# Minibinder edits against a Streptomyces peptidoglycan binding-like domain-containing protein

Target sequence (possibly one domain of the protein): MKRLLASFAAIATITLSAVATGATPASAAMPVCSSFAGYTDAAGYVTVVPLDAAQSNFCSLQAGNRGESVRALQQTLNGCYYDGVTRLAEDGDFGPATTKALKRAQQMAGVTADGVYGPNTRDAIRWYWSQNWQPRCLRLSAAPQPVR

Starting minibinder: MKKISFEELKKEAEKVYKGSSATKNILAAFKEVVGKDELSLEEFKEAADKVAEEKGQPKLVFLFQLKNIGLLPVFKELLKK

Structure prediction before any mutation:
């Protein structure tokens, strides 16, 4: 006749009561873009994309921001989202005109049109690419393998 | 202020990036706007802005094209001797 299985080892509970009360905010603020870098596809087309001071493209721009990163965004808005009426001055000042143009680009790209540039807008809009004086308006994901 | 010969710049850039049509077209456009035999870095950037303007290119895109095709790096290396 079959069987005896007996297994009980009751060895000490490991209780880990770690209250992670680190000083880190639950949502660290995304850095403001402050520079730019070129992206080059395999065919030799070049565009410029805003970067932060750490050379990351995970950064934001909105009303009140200034600098070459704003100018890079303004150039793409003029090149790919010109409405036939008003060009941005490309002055590196994120003002009401830039906000309006960005909202239009966001609407056309199918993302939230909040007038705030960030990674979702970066990936959704078409960027102004050029090679041999020939422009193309393409999303970053549609061009093969951009580099920083 | 140190200056670089345009012919030396052209020779070195074509040597490094031989076969690139983008390099040839950009050098041809520079030749049209450069009225000098020698350029400082500042004069090179001023010429680049004029080329971008004449070709209807955003200045930042063109500046990065100059970096990408190596024209700007070659210029800077020649400045170092």
């Amino acid at each position: 006749m079959k069987r005896l299985l007996a297994s009980f080892a009751a060895i000490a509970t490991i209780t880990l009561s770690a209250v992670a009360t680190g000083a880190t905010p639950a949502s660290a603020a995304m850095p403001v873009c402050s520079s730019f870098a070129g992206y080059t596809d395999a065919a030799g087309y070049v565009t410029v994309v805003p970067l932060d001071a750490a050379q990351s493209n995970f950064c934001s721009l909105q009303a009140g921001n200034r600098g070459e990163s704003v100018r890079a965004l303004q150039q793409t808005l003029n090149g790919c989202y010109y409405d036939g009426v008003t060009r941005l001055a490309e002055d590196g000042d994120f003002g009401p005109a830039t906000t309006k143009a960005l909202k239009r680009a966001q609407q056309m790209a199918g993302v939230t049109a909040d007038g705030v540039y960030g990674p979702n807008t970066r990936d959704a809009i078409r960027w102004y690419w050029s090679q041999n004086w020939q422009p193309r308006c393409l999303r970053l994901s549609a061009a093969p393998q951009p580099v920083r | 202020m140190k200056k670089i010969s345009f012919e030396e710049l052209k020779k070195e850039a074509e040597k490094v990036y031989k076969g690139s049509s983008a390099t040839k077209n950009i050098l041809a456009a520079f030749k049209e706007v450069v009225g000098k035999d020698e350029l400082s870095l500042e004069e090179f950037k001023e010429a680049a802005d004029k080329v971008a303007e004449e070709k209807g290119q955003p200045k930042l895109v063109f500046l990065f094209q100059l970096k990408n095709i190596g024209l700007l790096p070659v210029f800077k290396e020649l400045l170092k001797k």

All structures and outcomes here are model predictions, with no experimental testing behind them.

## Around target W133

The first mutant combined I26M and K55M and ranked worse than the starting design. Binder I26 (helix 2) and K55 (helix 3) had both rested against target W133. Flexible methionines may have cradled its flat ring less well, but the mutant could not be docked reliably, and neither edit can be blamed alone.

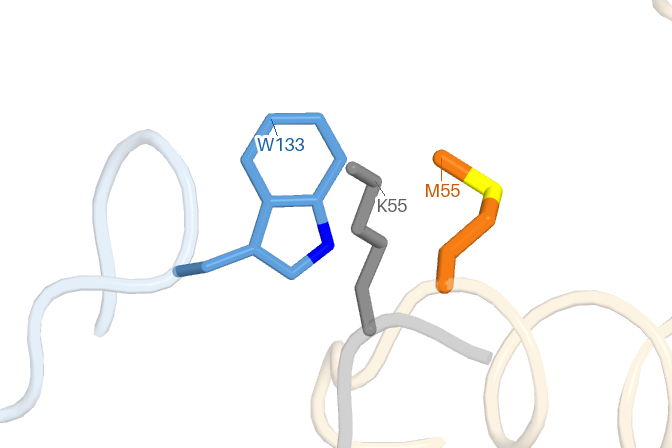
K55M beside target W133, with the old side chain gray, the new one orange and the target blue. Only one of the repeated predictions is pictured each time, with dashes for its possible hydrogen bonds; the description keeps to bonds found in a majority of the models.

With Q57N, predicted binding was reduced. From a binder loop, Q57 had hydrogen-bonded to target S130 and lain against W133. Asparagine carries the same amide one carbon closer to the backbone, so lost reach is a plausible cause, although the mutant's placement was uncertain.

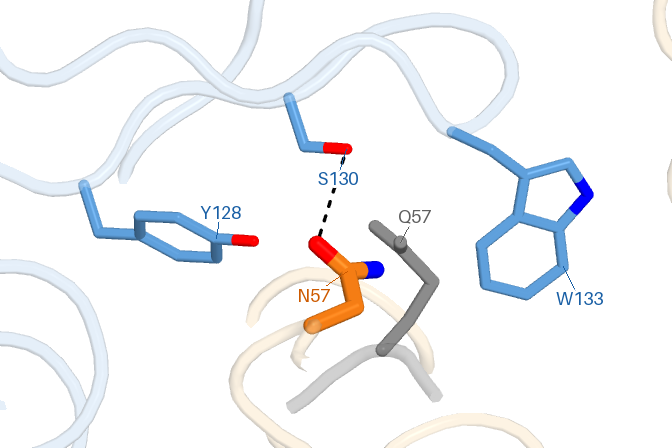
Q57N with target Y128, S130 and W133.

A29D with K55P was expected to be a weaker binder. Both original residues had touched target W133, and no dependable model of the new complex emerged. Aspartate would bring a charge to a nonpolar contact, while proline could disrupt helix 3.

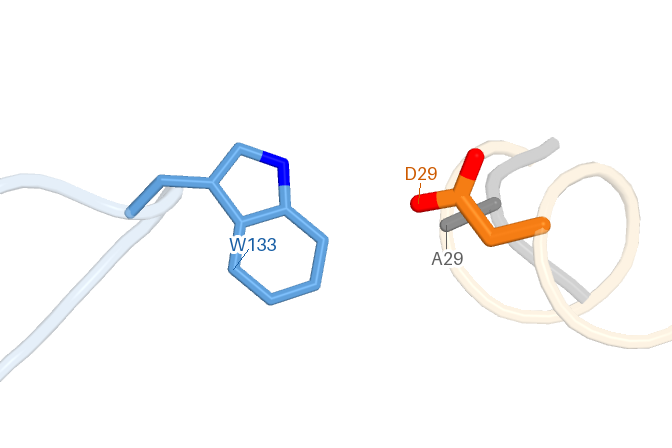
A29D near target W133, with the mutant laid onto the earlier design's pose.

The pair K55R and Q57M also ranked worse. Arginine kept the charge of a lysine that had leaned on target W133, but methionine could not be expected to reproduce the hydrogen bond from Q57 to target S130. Without a trustworthy pose, that explanation remained tentative.

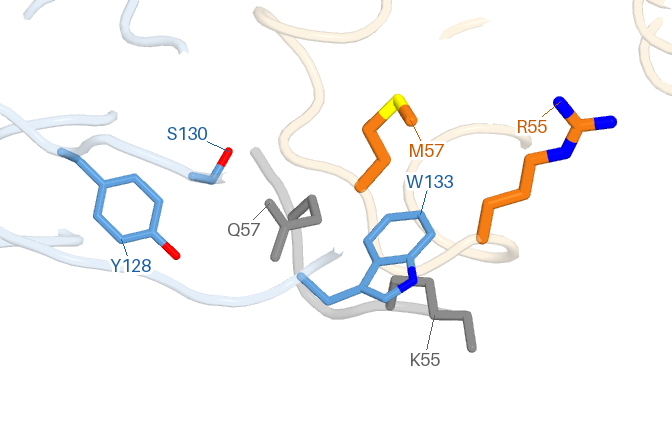
Q57M and K55R with target Y128, S130 and W133.

Combining Q57V and Q65F reduced predicted binding. Binder Q57 had hydrogen-bonded to target S130, and Q65, in helix 4, to that residue's backbone while touching V46. Neither replacement has a polar side chain, which may explain why the mutant found no convincing position.

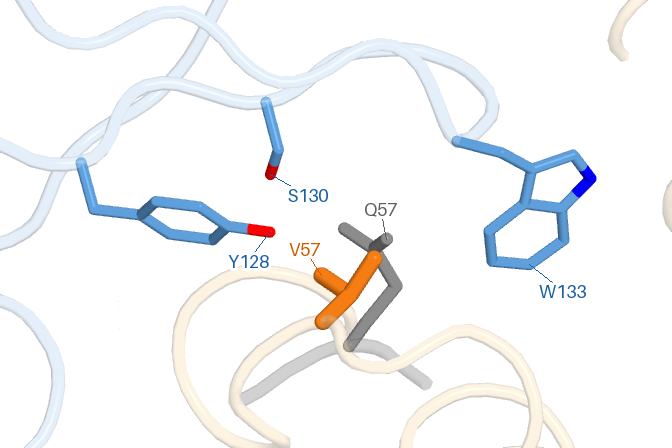
Q57V with target Y128, S130 and W133.

## Helix 4 and the adjoining loop

L60F together with L63M ranked below the starting design. Binder L60 had nestled among target F36, R71, A72 and Q75, whereas L63 had made no consistent contact. A rigid ring might have crowded the leucine's site, but the docking was unreliable and the edits were not tried separately.

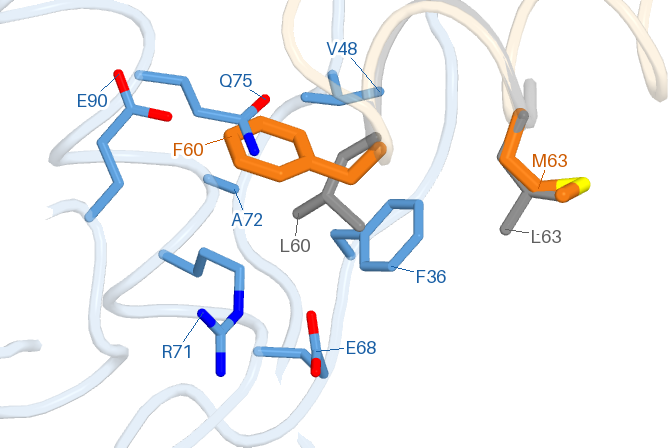
L60F and L63M near target F36, R71, A72 and Q75, with the mutant laid onto the earlier design's pose.

For P58A with F64P, predicted binding was reduced. The binder's loop residue P58 had met target Q75 and Y128, and F64 had covered G38 and V46. The mutant's binding mode was unresolved. It may have suffered from a looser loop, a proline distorting helix 4, or both.

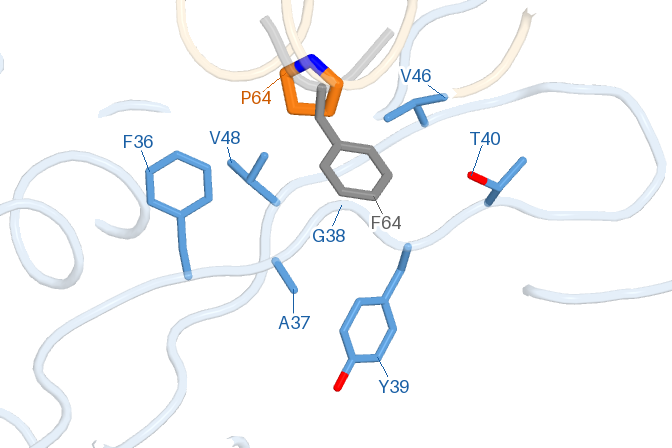
F64P with target F36, G38, V46 and V48.

F64E ranked far better and became the running best. Where phenylalanine had contacted target G38 and V46, glutamate lay along F36, G38 and V48, and binder L60 now reached V48 too. No salt bridge appeared, so the slimmer side chain may simply have let helix 4 settle more snugly against the target's strands.

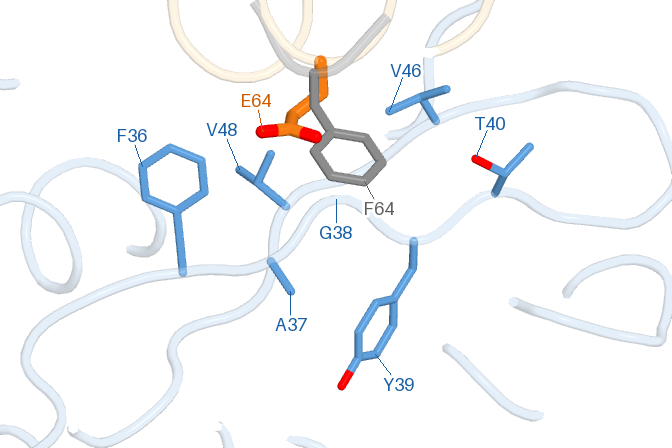
F64E with target F36, G38, V46 and V48.

## Helix 2 and helix 4 contacts

Adding S21A left predicted binding essentially unchanged, and the edit was not kept. Serine and alanine at this helix 2 position both only grazed target N132, suggesting that the hydroxyl contributed little.

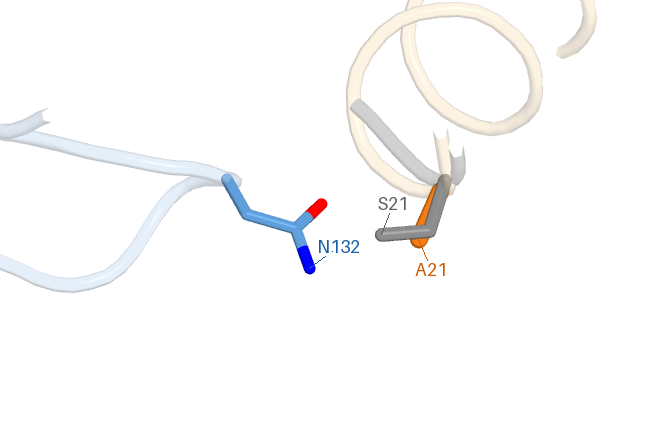
S21A beside target N132.

The L60V mutant was expected to be a much weaker binder than the running best. Leucine had filled the space among target F36, V48, R71, A72 and Q75, while the valine version could not be placed with confidence. Valine is shorter and less suited to helices. Taken with the earlier phenylalanine mutant, this suggested a site that needs leucine's particular shape.

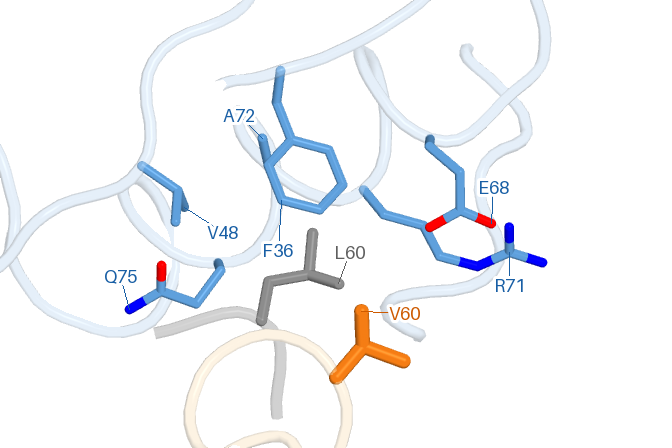
L60V with target F36, V48, R71, A72 and Q75.

Predicted binding improved with A22V and K59R, and both were carried forward. Binder A22 had only brushed target N132, whereas the larger valine made nonpolar contact with Q131. Position 59 stayed at the fringe of target Q75 with either side chain. The new contact pointed to valine as the likelier contributor, though no mutant isolated it.

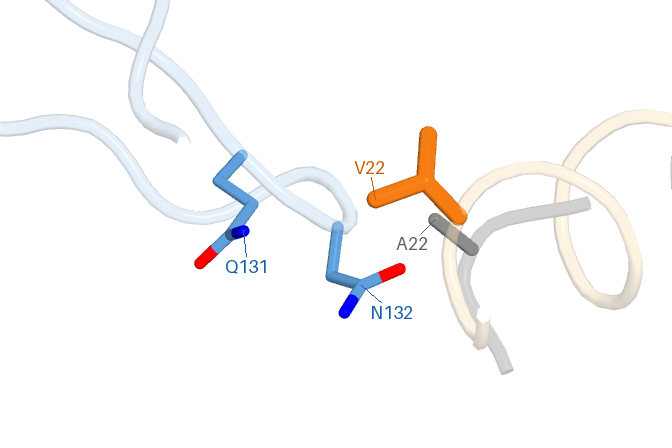
A22V with target Q131 and N132.

I69V ranked about level with the running best and was dropped. Neither side chain at this helix 4 position held a steady contact with the target. Neighboring binder N68 picked up a contact with target V46, to no evident benefit.

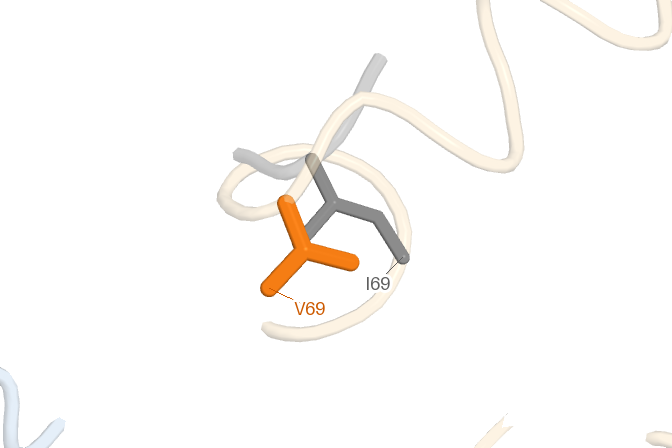
I69V, with no target residue close enough to be drawn.

## The binder loop and target S130 to N132

Q57R with P58E ranked far worse. Binder Q57 had engaged target S130 and W133, and P58 had sat against Q75 and Y128. The mutant's pose was too uncertain to interpret, but exchanging a neutral amide and a rigid ring for flexible, charged side chains probably upset the loop's fit.

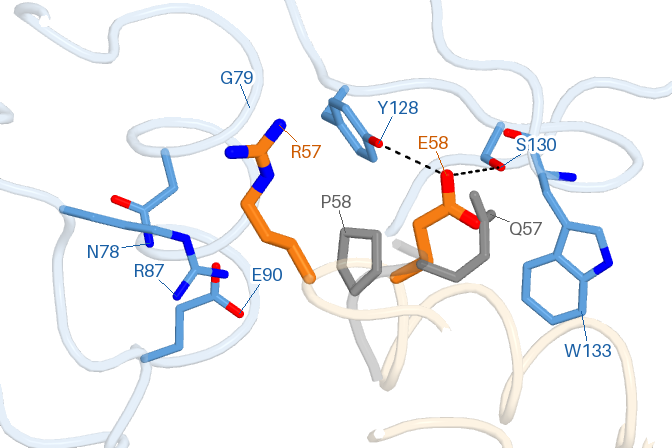
Q57R and P58E with nearby target residues, including Y128, S130 and W133.

N25D was expected to bind more weakly. Aspartate preserved the hydrogen bond from helix 2 to target N132, but binder S21 lost one that it made to N132 in the running best. Binder Q65 also let go of target V46 and the S130 backbone, while N68 gained contact with V46. Replacing a neutral amide with a charge may have shifted the surrounding polar network.

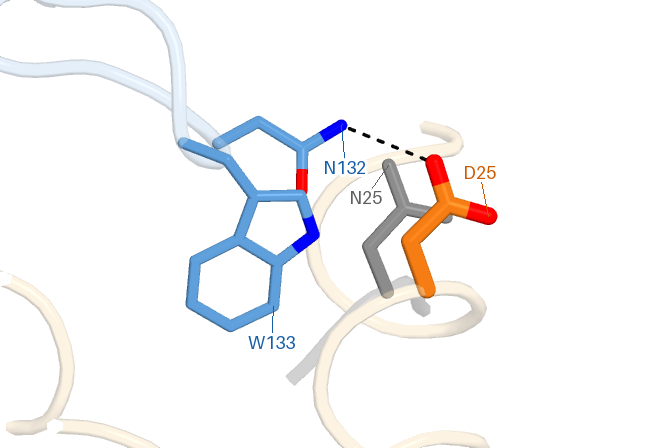
N25D with target N132 and W133.

Predicted binding was greatly reduced by Q65Y. Tyrosine still touched target V46 and extended to Q131 and N132, but gave up the hydrogen bond to the S130 backbone. Binder S21 and N25 lost their bonds to target N132, and V22 left Q131. Binder N68 gained contact with target V46, while R59 came close to the like-charged target R71. The bulky ring seemingly displaced helix 2, a problem that the earlier phenylalanine may have shared.

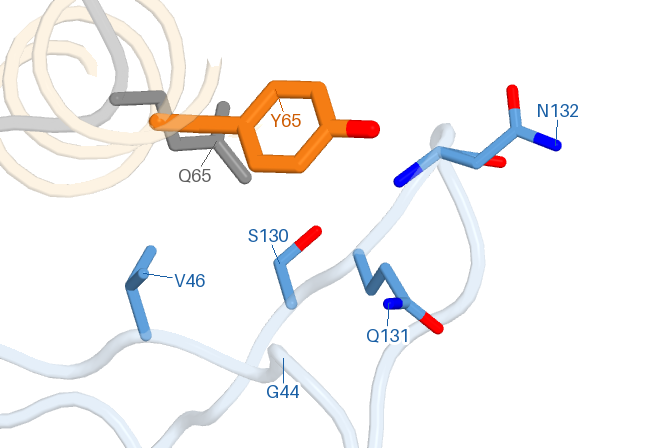
Q65Y with target V46, S130, Q131 and N132.

## The edges of helix 4

R59Q with N68H ranked better, and this mutant became the running best. Binder N68 had hydrogen-bonded to target T40, whereas histidine laid its ring against T40 and V46. Q59 only skimmed target R71 and Q75, and binder S21 lost its hydrogen bond to target N132. Broader packing at 68 or less positive charge near R71 could each have helped, but their effects were not separated.

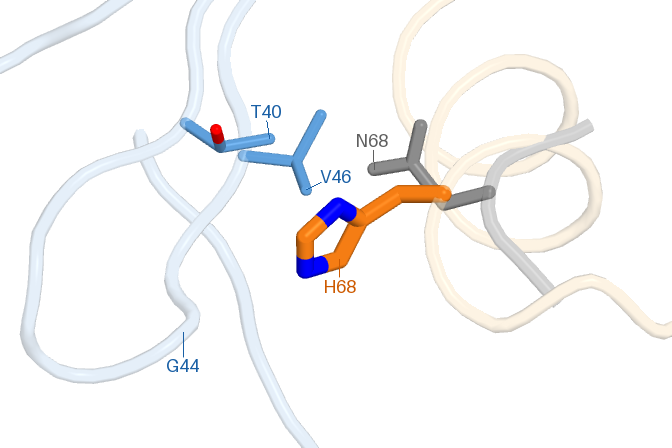
N68H with target T40, G44 and V46.

## What the predictions favor

The best design overall carried A22V, K59Q, F64E and N68H, and ranked far better than the start, with a confidently predicted interface.

Final sequence: MKKISFEELKKEAEKVYKGSSVTKNILAAFKEVVGKDELSLEEFKEAADKVAEEKGQPQLVFLEQLKHIGLLPVFKELLKK

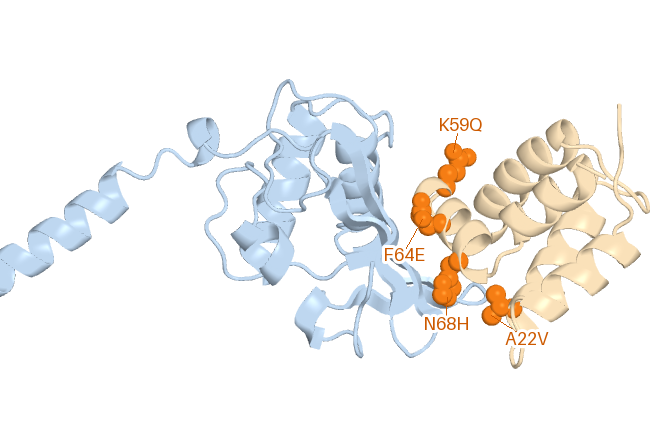
The whole final complex, with the target pale blue, the binder pale orange and side chains that differ from the start as orange spheres.

The predictions favored surrounding target W133 with nonpolar surfaces, supplied by binder I26, A29, V51, F62 and the stems of K55 and Q57. Nearby, they favored neutral amides: binder Q57 and Q65 for target S130, and N25 for N132. Binder V22 added a small nonpolar contact with target Q131 and N132.

Across the target's strands and adjacent helix, the preferred arrangement was proline at binder position 58, leucine at 60 and glutamate at 64, the single edit with the clearest predicted gain. Histidine at 68 and neutral glutamine at 59 were favored as a pair.

The models argued against shortening binder Q57 or L60, charging position 25, and placing an aromatic ring at 65. Prolines within the contacting helices also looked unfavorable, though they were tried only alongside other edits.